# Reading a Minibinder Interface, One Side Chain at a Time

A glycine sits in a helix of this binding site, and with no side chain to cover it, its backbone lies open to an approaching partner. It belongs to our target, a bacterial helix-turn-helix domain-containing protein, paired here with a 93-residue minibinder. All structures and shifts in binding below come from prediction, not experiment.

Target sequence: MAQIFRVERTKNFTVMSNQHFKNKNLTLKAKGLLSLMLSLPEDWNYNMQGLATLSRDGIDSVRSAIKELEHHGYVERHRLRNEYGFYGDTEYIIREVPLGEEND

Starting binder: GPNELTISNFIVEIDGDRVIIPDKLLDLLSYDEQWAFFFNLFFLLGNEDADPDAPIEVEIIIVGDIVIITAKKKDKNGKYIIAEVEKERLPHQ

Folding the sequences together gives this model.
């Protein structure tokens, strides 16, 4: 049985906006978390427990950083209604450019 | 031997409003070490004395359980601004 391995590399770099690097209104913790999230693979399994594994600081620190990022428009949280009209899952959208700069 | 020394050098390019980081640099680092690496970048990229277009030269030294991450970027006078952090990897126990 012949096996053919083909490596197709369309990206050898992680590229991110430097906007949050320069934002003096963010704590280093928030900047760090955003940078790590932007560097993760697109199919990475985002959830609060998974995000807590990104540092030794634990889940409370991650929640605080997410809250800060949300306040500054880098994270958008959507509570989705299920087919019965009740709020179900929460969707998080991670943005390189703050949402508030475009909508306010 | 068991305390082999590894030295790796990378260039983080600045392209306008983008920061370009080699994947092999990130692949060398645990998540905890990537935090430290990004803190070095925040310091250098937020430094008003830095030449905004100068690349960031990164050296990663791994010896035993110690990882040393040194990043440097030229200022507008051509002098290096240096950020360095030392991390200890967690035991396997």
């Amino acid at each position: 049985m012949a096996q053919i391995f083909r490596v197709e590399r369309t990206k050898n770099f992680t590229v991110m906006s430097n906007q949050h690097f320069k934002n003096k209104n963010l704590t280093l913790k928030a900047k760090g978390l955003l940078s790590l999230m932007l560097s993760l693979p697109e199919d990475w399994n985002y959830n609060m427990q998974g995000l807590a594994t990104l540092s030794r600081d634990g889940i409370d620190s991650v929640r605080s950083a997410i809250k800060e990022l949300e306040h500054h428009g880098y994270v958008e949280r959507h509570r989705l209604r299920n087919e019965y009209g009740f709020y179900g899952d929460t969707e998080y959208i991670i943005r390189e450019v703050p949402l508030g700069e475009e909508n306010d | 031997g068991p305390n082999e020394l590894t030295i790796s050098n990378f260039i983080v390019e600045i392209d306008g409003d983008r920061v370009i980081i080699p994947d092999k640099l990130l692949d060398l680092l645990s998540y905890d070490e990537q935090w430290a690496f990004f803190f070095n970048l925040f310091f250098l990229l937020g430094n008003e004395d830095a030449d905004p277009d100068a690349p960031i030269e990164v050296e990663i030294i791994i010896v035993g359980d110690i990882v040393i991450i040194t990043a440097k970027k030229k200022d507008k006078n051509g002098k290096y601004i240096i950020a360095e952090v030392e991390k200890e990897r967690l035991p396997h126990q």

The binder's second strand pairs with the target strand running from F13 to S17, while its second helix lies across target G32 and the surrounding leucines. Each trial makes one change to the incumbent, the best design so far.

## Trial 1: L90Y

Problem: What happens when a leucine in the binder's last loop becomes tyrosine?

Solution: Predicted binding is about the same, so the incumbent stays. Binder L90 rests against target R56, whereas tyrosine finds no lasting partner, and binder F42 loses its contact with target S35. The loop contact appears dispensable.

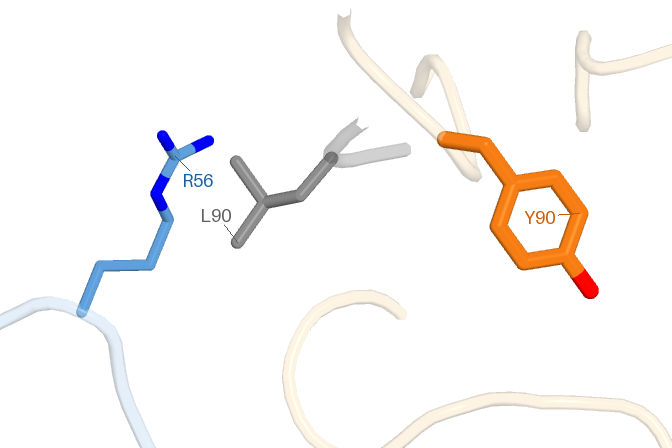
L90Y is shown with the old side chain in gray, the new one in orange and target R56 in blue. Throughout, dashed lines are the polar contacts of just the one model drawn; the discussion ignores those that don't recur across predictions.

## Trial 2: Y31G

Problem: How does the binder fare with glycine replacing this tyrosine in its second helix?

Solution: It is predicted to bind worse. Y31 lies against target L40 and L54, and the variant cannot be placed reliably. Glycine probably gives up that hydrophobic cover and may loosen the helix.

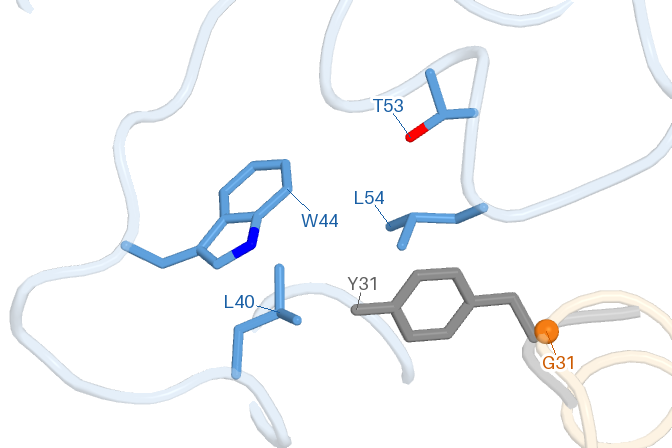
Y31G is shown with target L40, W44, T53 and L54.

## Trial 3: Y31S

Problem: What does serine do at the same position?

Solution: Y31S is predicted to destabilize the complex, and no dependable binding arrangement emerges. Serine keeps a hydroxyl but is probably too short to reach target L40 and L54. Together, the two trials suggest that the ring matters.

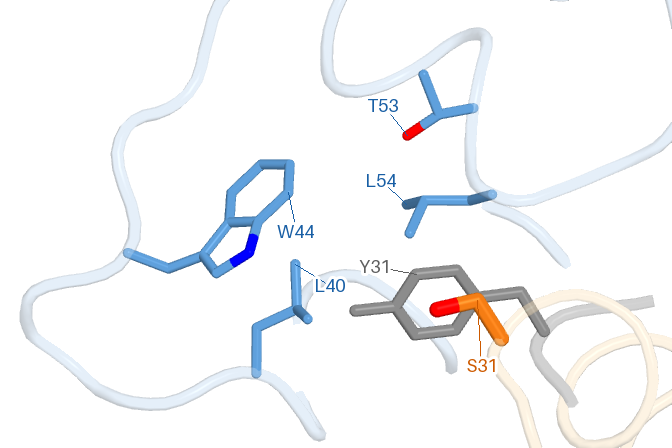
Y31S appears beside target L40, W44, T53 and L54.

## Trial 4: L26A

Problem: What follows from trimming a leucine in the binder's first helix to alanine?

Solution: The variant is predicted to bind worse. L26 touches target T14, a contact that a lone methyl group may be unable to keep, though the variant's placement is too uncertain to tell.

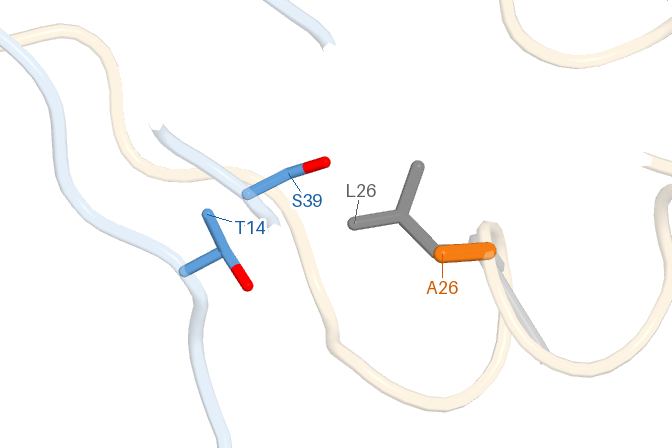
L26A is overlaid on the earlier design's pose, with target T14 and S39.

## Trial 5: F39Y

Problem: Does adding a hydroxyl to this ring in the binder's second helix help or hurt?

Solution: F39Y is predicted to destabilize the complex. F39 leans on target L28, while the tyrosine variant has no trustworthy pose. A leucine side chain offers no hydrogen bond, so burying a hydroxyl beside it may be costly.

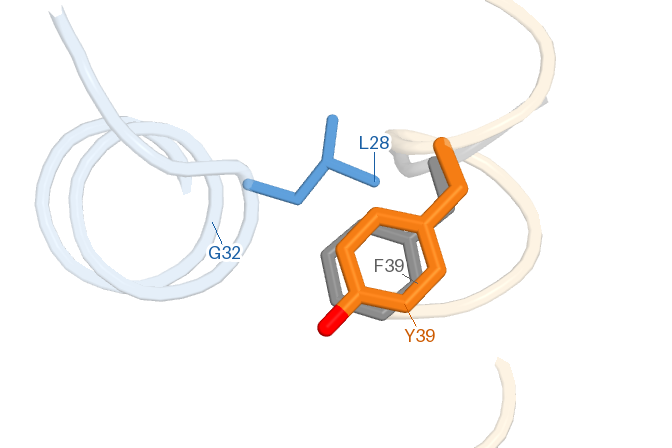
F39Y is drawn with target L28 and G32.

## Trial 6: E48W

Problem: How does tryptophan compare with glutamate in this binder loop?

Solution: E48W is predicted to bind worse. E48 forms a salt bridge with target K24, which a neutral ring cannot reproduce. That loss is a plausible cause, although the new contacts remain uncertain.

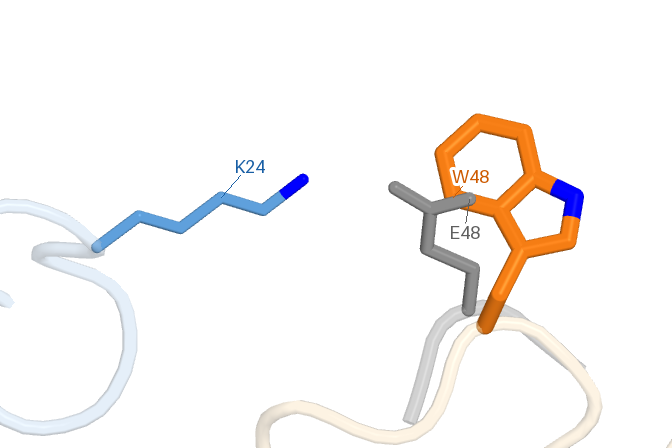
E48W is shown next to target K24.

## Trial 7: F42Y

Problem: What happens when F42, in the binder's second helix, becomes tyrosine?

Solution: The change is predicted to destabilize the complex. F42 is surrounded by target F21, L28, K31, G32 and S35. The variant yields no reliable arrangement, but enlarging such an enclosed side chain could cause crowding.

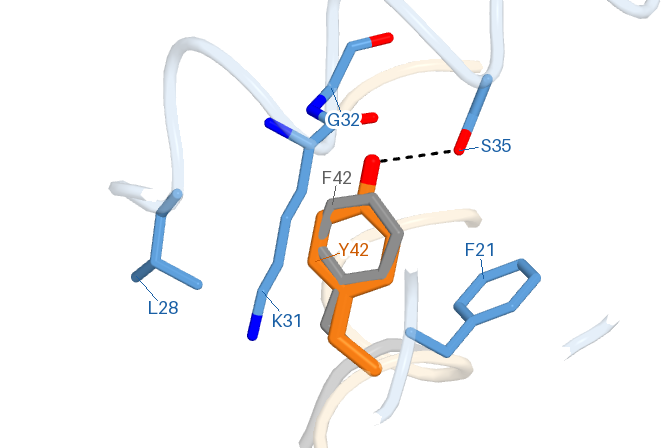
F42Y appears among target F21, L28, K31, G32 and S35.

## Trial 8: F42D

Problem: And what if binder F42 becomes aspartate?

Solution: F42D is predicted to bind far better and becomes the incumbent. Of the ring's packing partners, aspartate keeps target F21 and K31, and it hydrogen bonds to target S35 and the backbone of G32.

Elsewhere, binder D32 gains contact with target S55 and a hydrogen bond to the R56 backbone, and binder W35 bonds to the backbone of target K29. Binder K87 also no longer sits near the like charge of target R56. The new bonds may help, or a shorter side chain may simply let the helix settle.

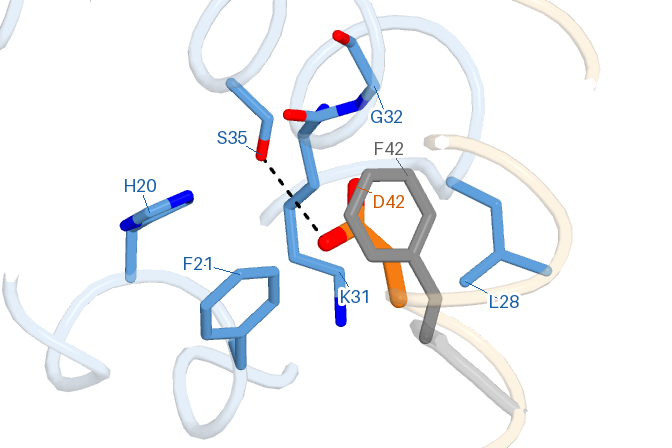
F42D appears among target H20, F21, L28, K31, G32 and S35.

## Trial 9: D23N

Problem: What comes of exchanging aspartate for asparagine in the binder's first helix?

Solution: D23N is predicted to stabilize the complex and joins F42D in the incumbent. Like the aspartate, N23 contacts target N12, F13 and T14, but it also touches R9 and K11 and hydrogen bonds to the K11 backbone. An amide can donate a hydrogen bond where a carboxylate cannot, which may explain the gain. Nearby, binder L26 reaches target R9, and binder D27 and Y31 engage target R6.

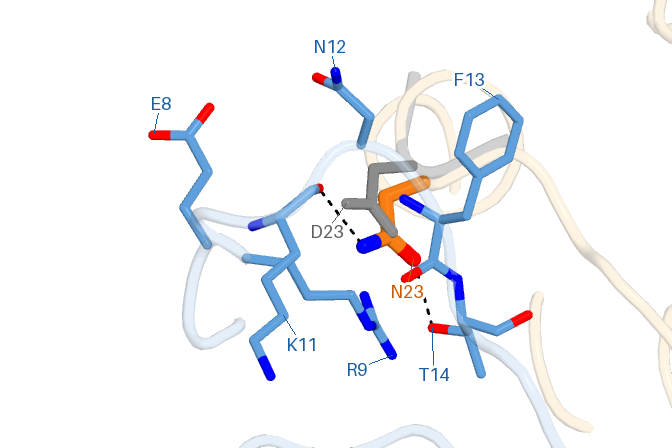
D23N is drawn with target E8, R9, K11, N12, F13 and T14.

## Trial 10: L45I

Problem: Does it matter whether this position in the binder's second helix holds leucine or isoleucine?

Solution: Predicted binding hardly moves, and the incumbent keeps leucine. Both side chains rest on target F21, which seems content with either hydrophobic shape.

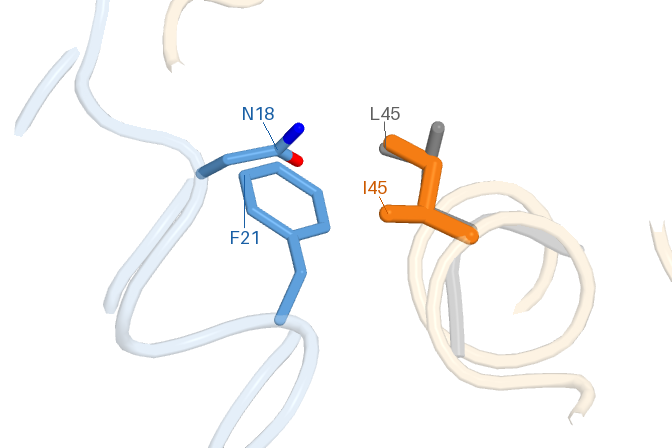
L45I is shown with target N18 and F21.

## Trial 11: P22I

Problem: How does isoleucine serve in place of proline in the binder's second strand?

Solution: P22I is predicted to bind far worse. P22 sits against target F13, and the variant has no credible placement. Since isoleucine is also hydrophobic, proline's compact shape or its restraint on the backbone may be what counts.

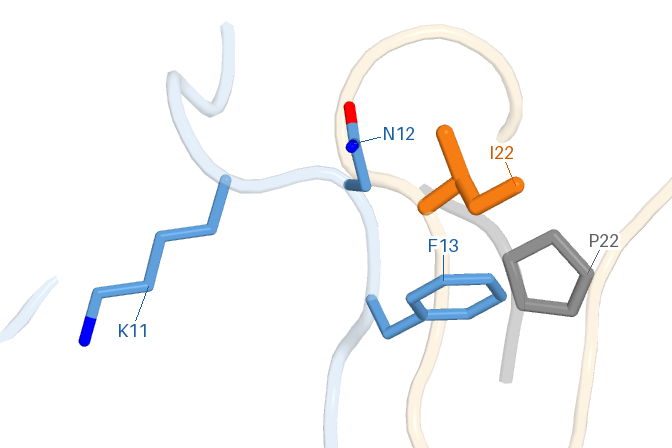
P22I is overlaid on the earlier design's pose, with target K11, N12 and F13.

## Trial 12: E88L

Problem: What is the effect of turning a glutamate in the binder's fifth strand into leucine?

Solution: The complex is predicted to be about as stable, so the incumbent stands. Either residue hydrogen bonds to target R56 through its own backbone, which probably explains the tolerance. Contacts from binder D32 to target S55 and binder R89 to target I4 disappear at no evident cost.

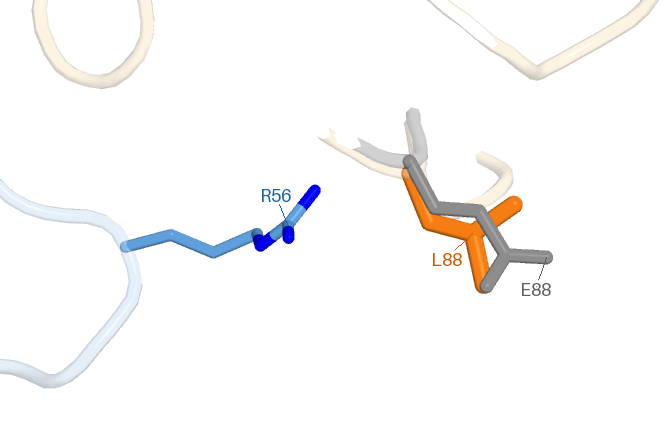
E88L appears beside target R56.

## Trial 13: W35F

Problem: How does phenylalanine compare with tryptophan in the binder's second helix?

Solution: W35F is predicted to destabilize the complex. Both rings touch target K29, G32, L33 and S55. Phenylalanine adds target L36 but loses V62, A65 and the hydrogen bond to the K29 backbone. Tryptophan's reach and its ring NH may both contribute.

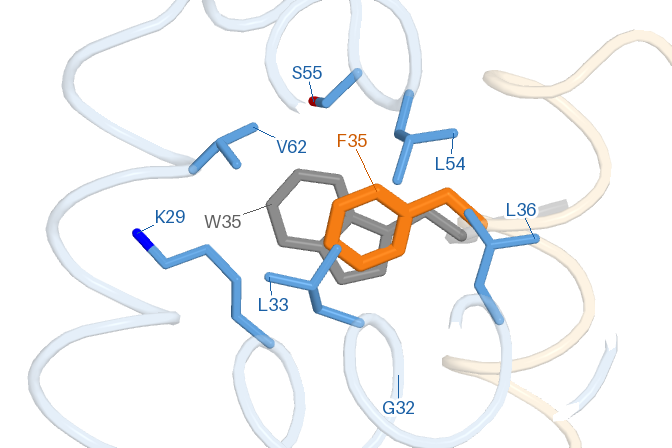
W35F is drawn with target K29, G32, L33, L36, L54, S55 and V62.

## Trial 14: D42G

Problem: What happens when the aspartate at binder position 42 gives way to glycine?

Solution: D42G is predicted to bind better and becomes the incumbent, with N23 retained. The hydrogen bonds to target G32 and S35 vanish, and glycine only grazes target F21, L28 and K31, so direct contacts do not explain the gain. Size fits the whole series, however: tyrosine ranks lowest, then phenylalanine, aspartate and glycine. The two helices may fit best with little between them.

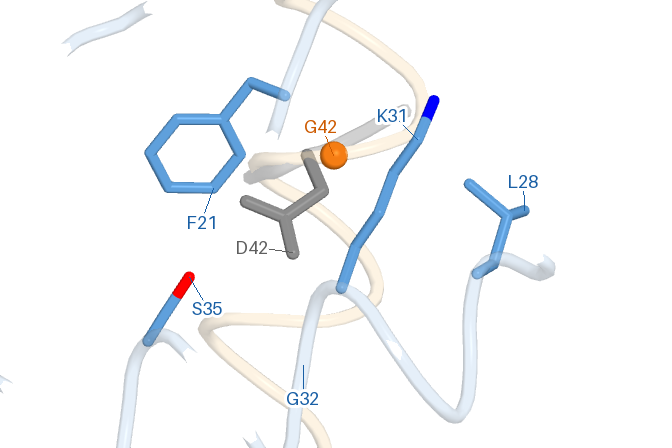
D42G appears among target F21, L28, K31, G32 and S35.

## Trial 15: V19R

Problem: What does arginine do in place of valine in the binder's second strand?

Solution: V19R is predicted to destabilize the complex greatly. V19 pairs backbone to backbone with target M16 and nestles against target N18 and F21. The variant's pose is unresolved, but a long, charged side chain could disrupt both the packing and the pairing.

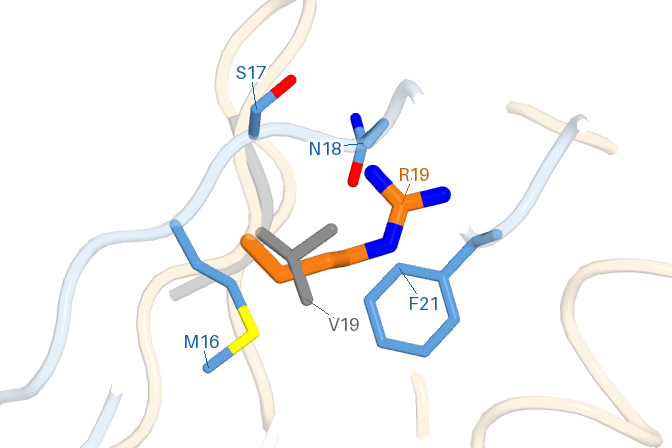
V19R is shown with target M16, S17, N18 and F21.

## Trial 16: G46L

Problem: How does the binder respond when a glycine late in its second helix becomes leucine?

Solution: Predicted binding is essentially unchanged, and the incumbent remains. G46 just brushes target F21, whereas leucine reaches target K22 and K24. Binder L29 also gains a backbone hydrogen bond to target R6, and binder Y31 meets target L36. Extra contacts need not bring a net benefit.

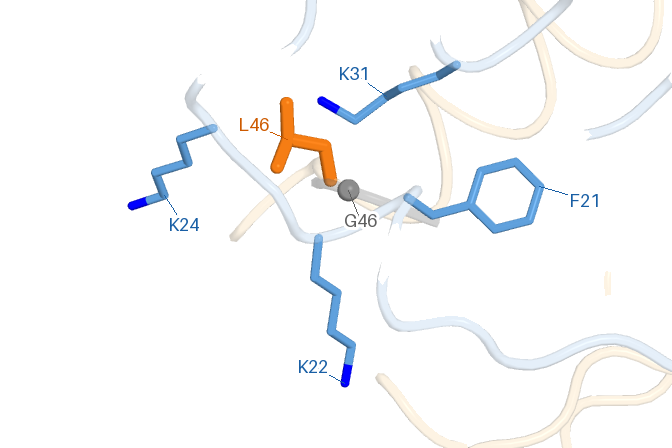
G46L is drawn with target F21, K22, K24 and K31.

## What the target asks of a binder

The best design comes from trial 14. It carries D23N/F42G relative to the start and is predicted to bind far better.

Final binder: GPNELTISNFIVEIDGDRVIIPNKLLDLLSYDEQWAFFFNLGFLLGNEDADPDAPIEVEIIIVGDIVIITAKKKDKNGKYIIAEVEKERLPHQ

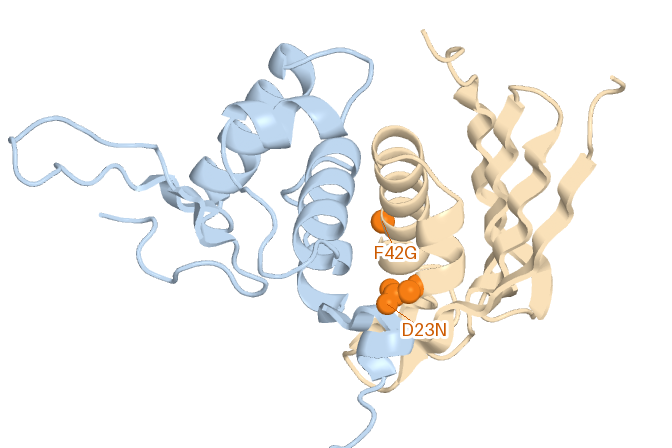
The whole final complex shows the target in pale blue and the binder in pale orange, with orange spheres marking D23N/F42G.

The predictions favor a binder strand paired with target T14 and M16, with compact, nonpolar V19, proline at 22 against target F13, and a neutral amide at 23. Leucine is preferred to alanine at binder position 26.

Along the binder's second helix, they favor an aromatic Y31 over target L40 and L54, tryptophan at 35 for packing and hydrogen bonding, and phenylalanine at 39 beside target L28. Binder F38 also packs broadly, though no trial tests it. Position 42 does best as glycine, and loop position 48 suits an acid facing target K24.

Binder positions 45, 46, 88 and 90 tolerate the changes tried. The predictions argue against bulk at 42, arginine at 19, isoleucine at 22, a hydroxyl at 39, tryptophan at 48, and smaller side chains at 26, 31 or 35.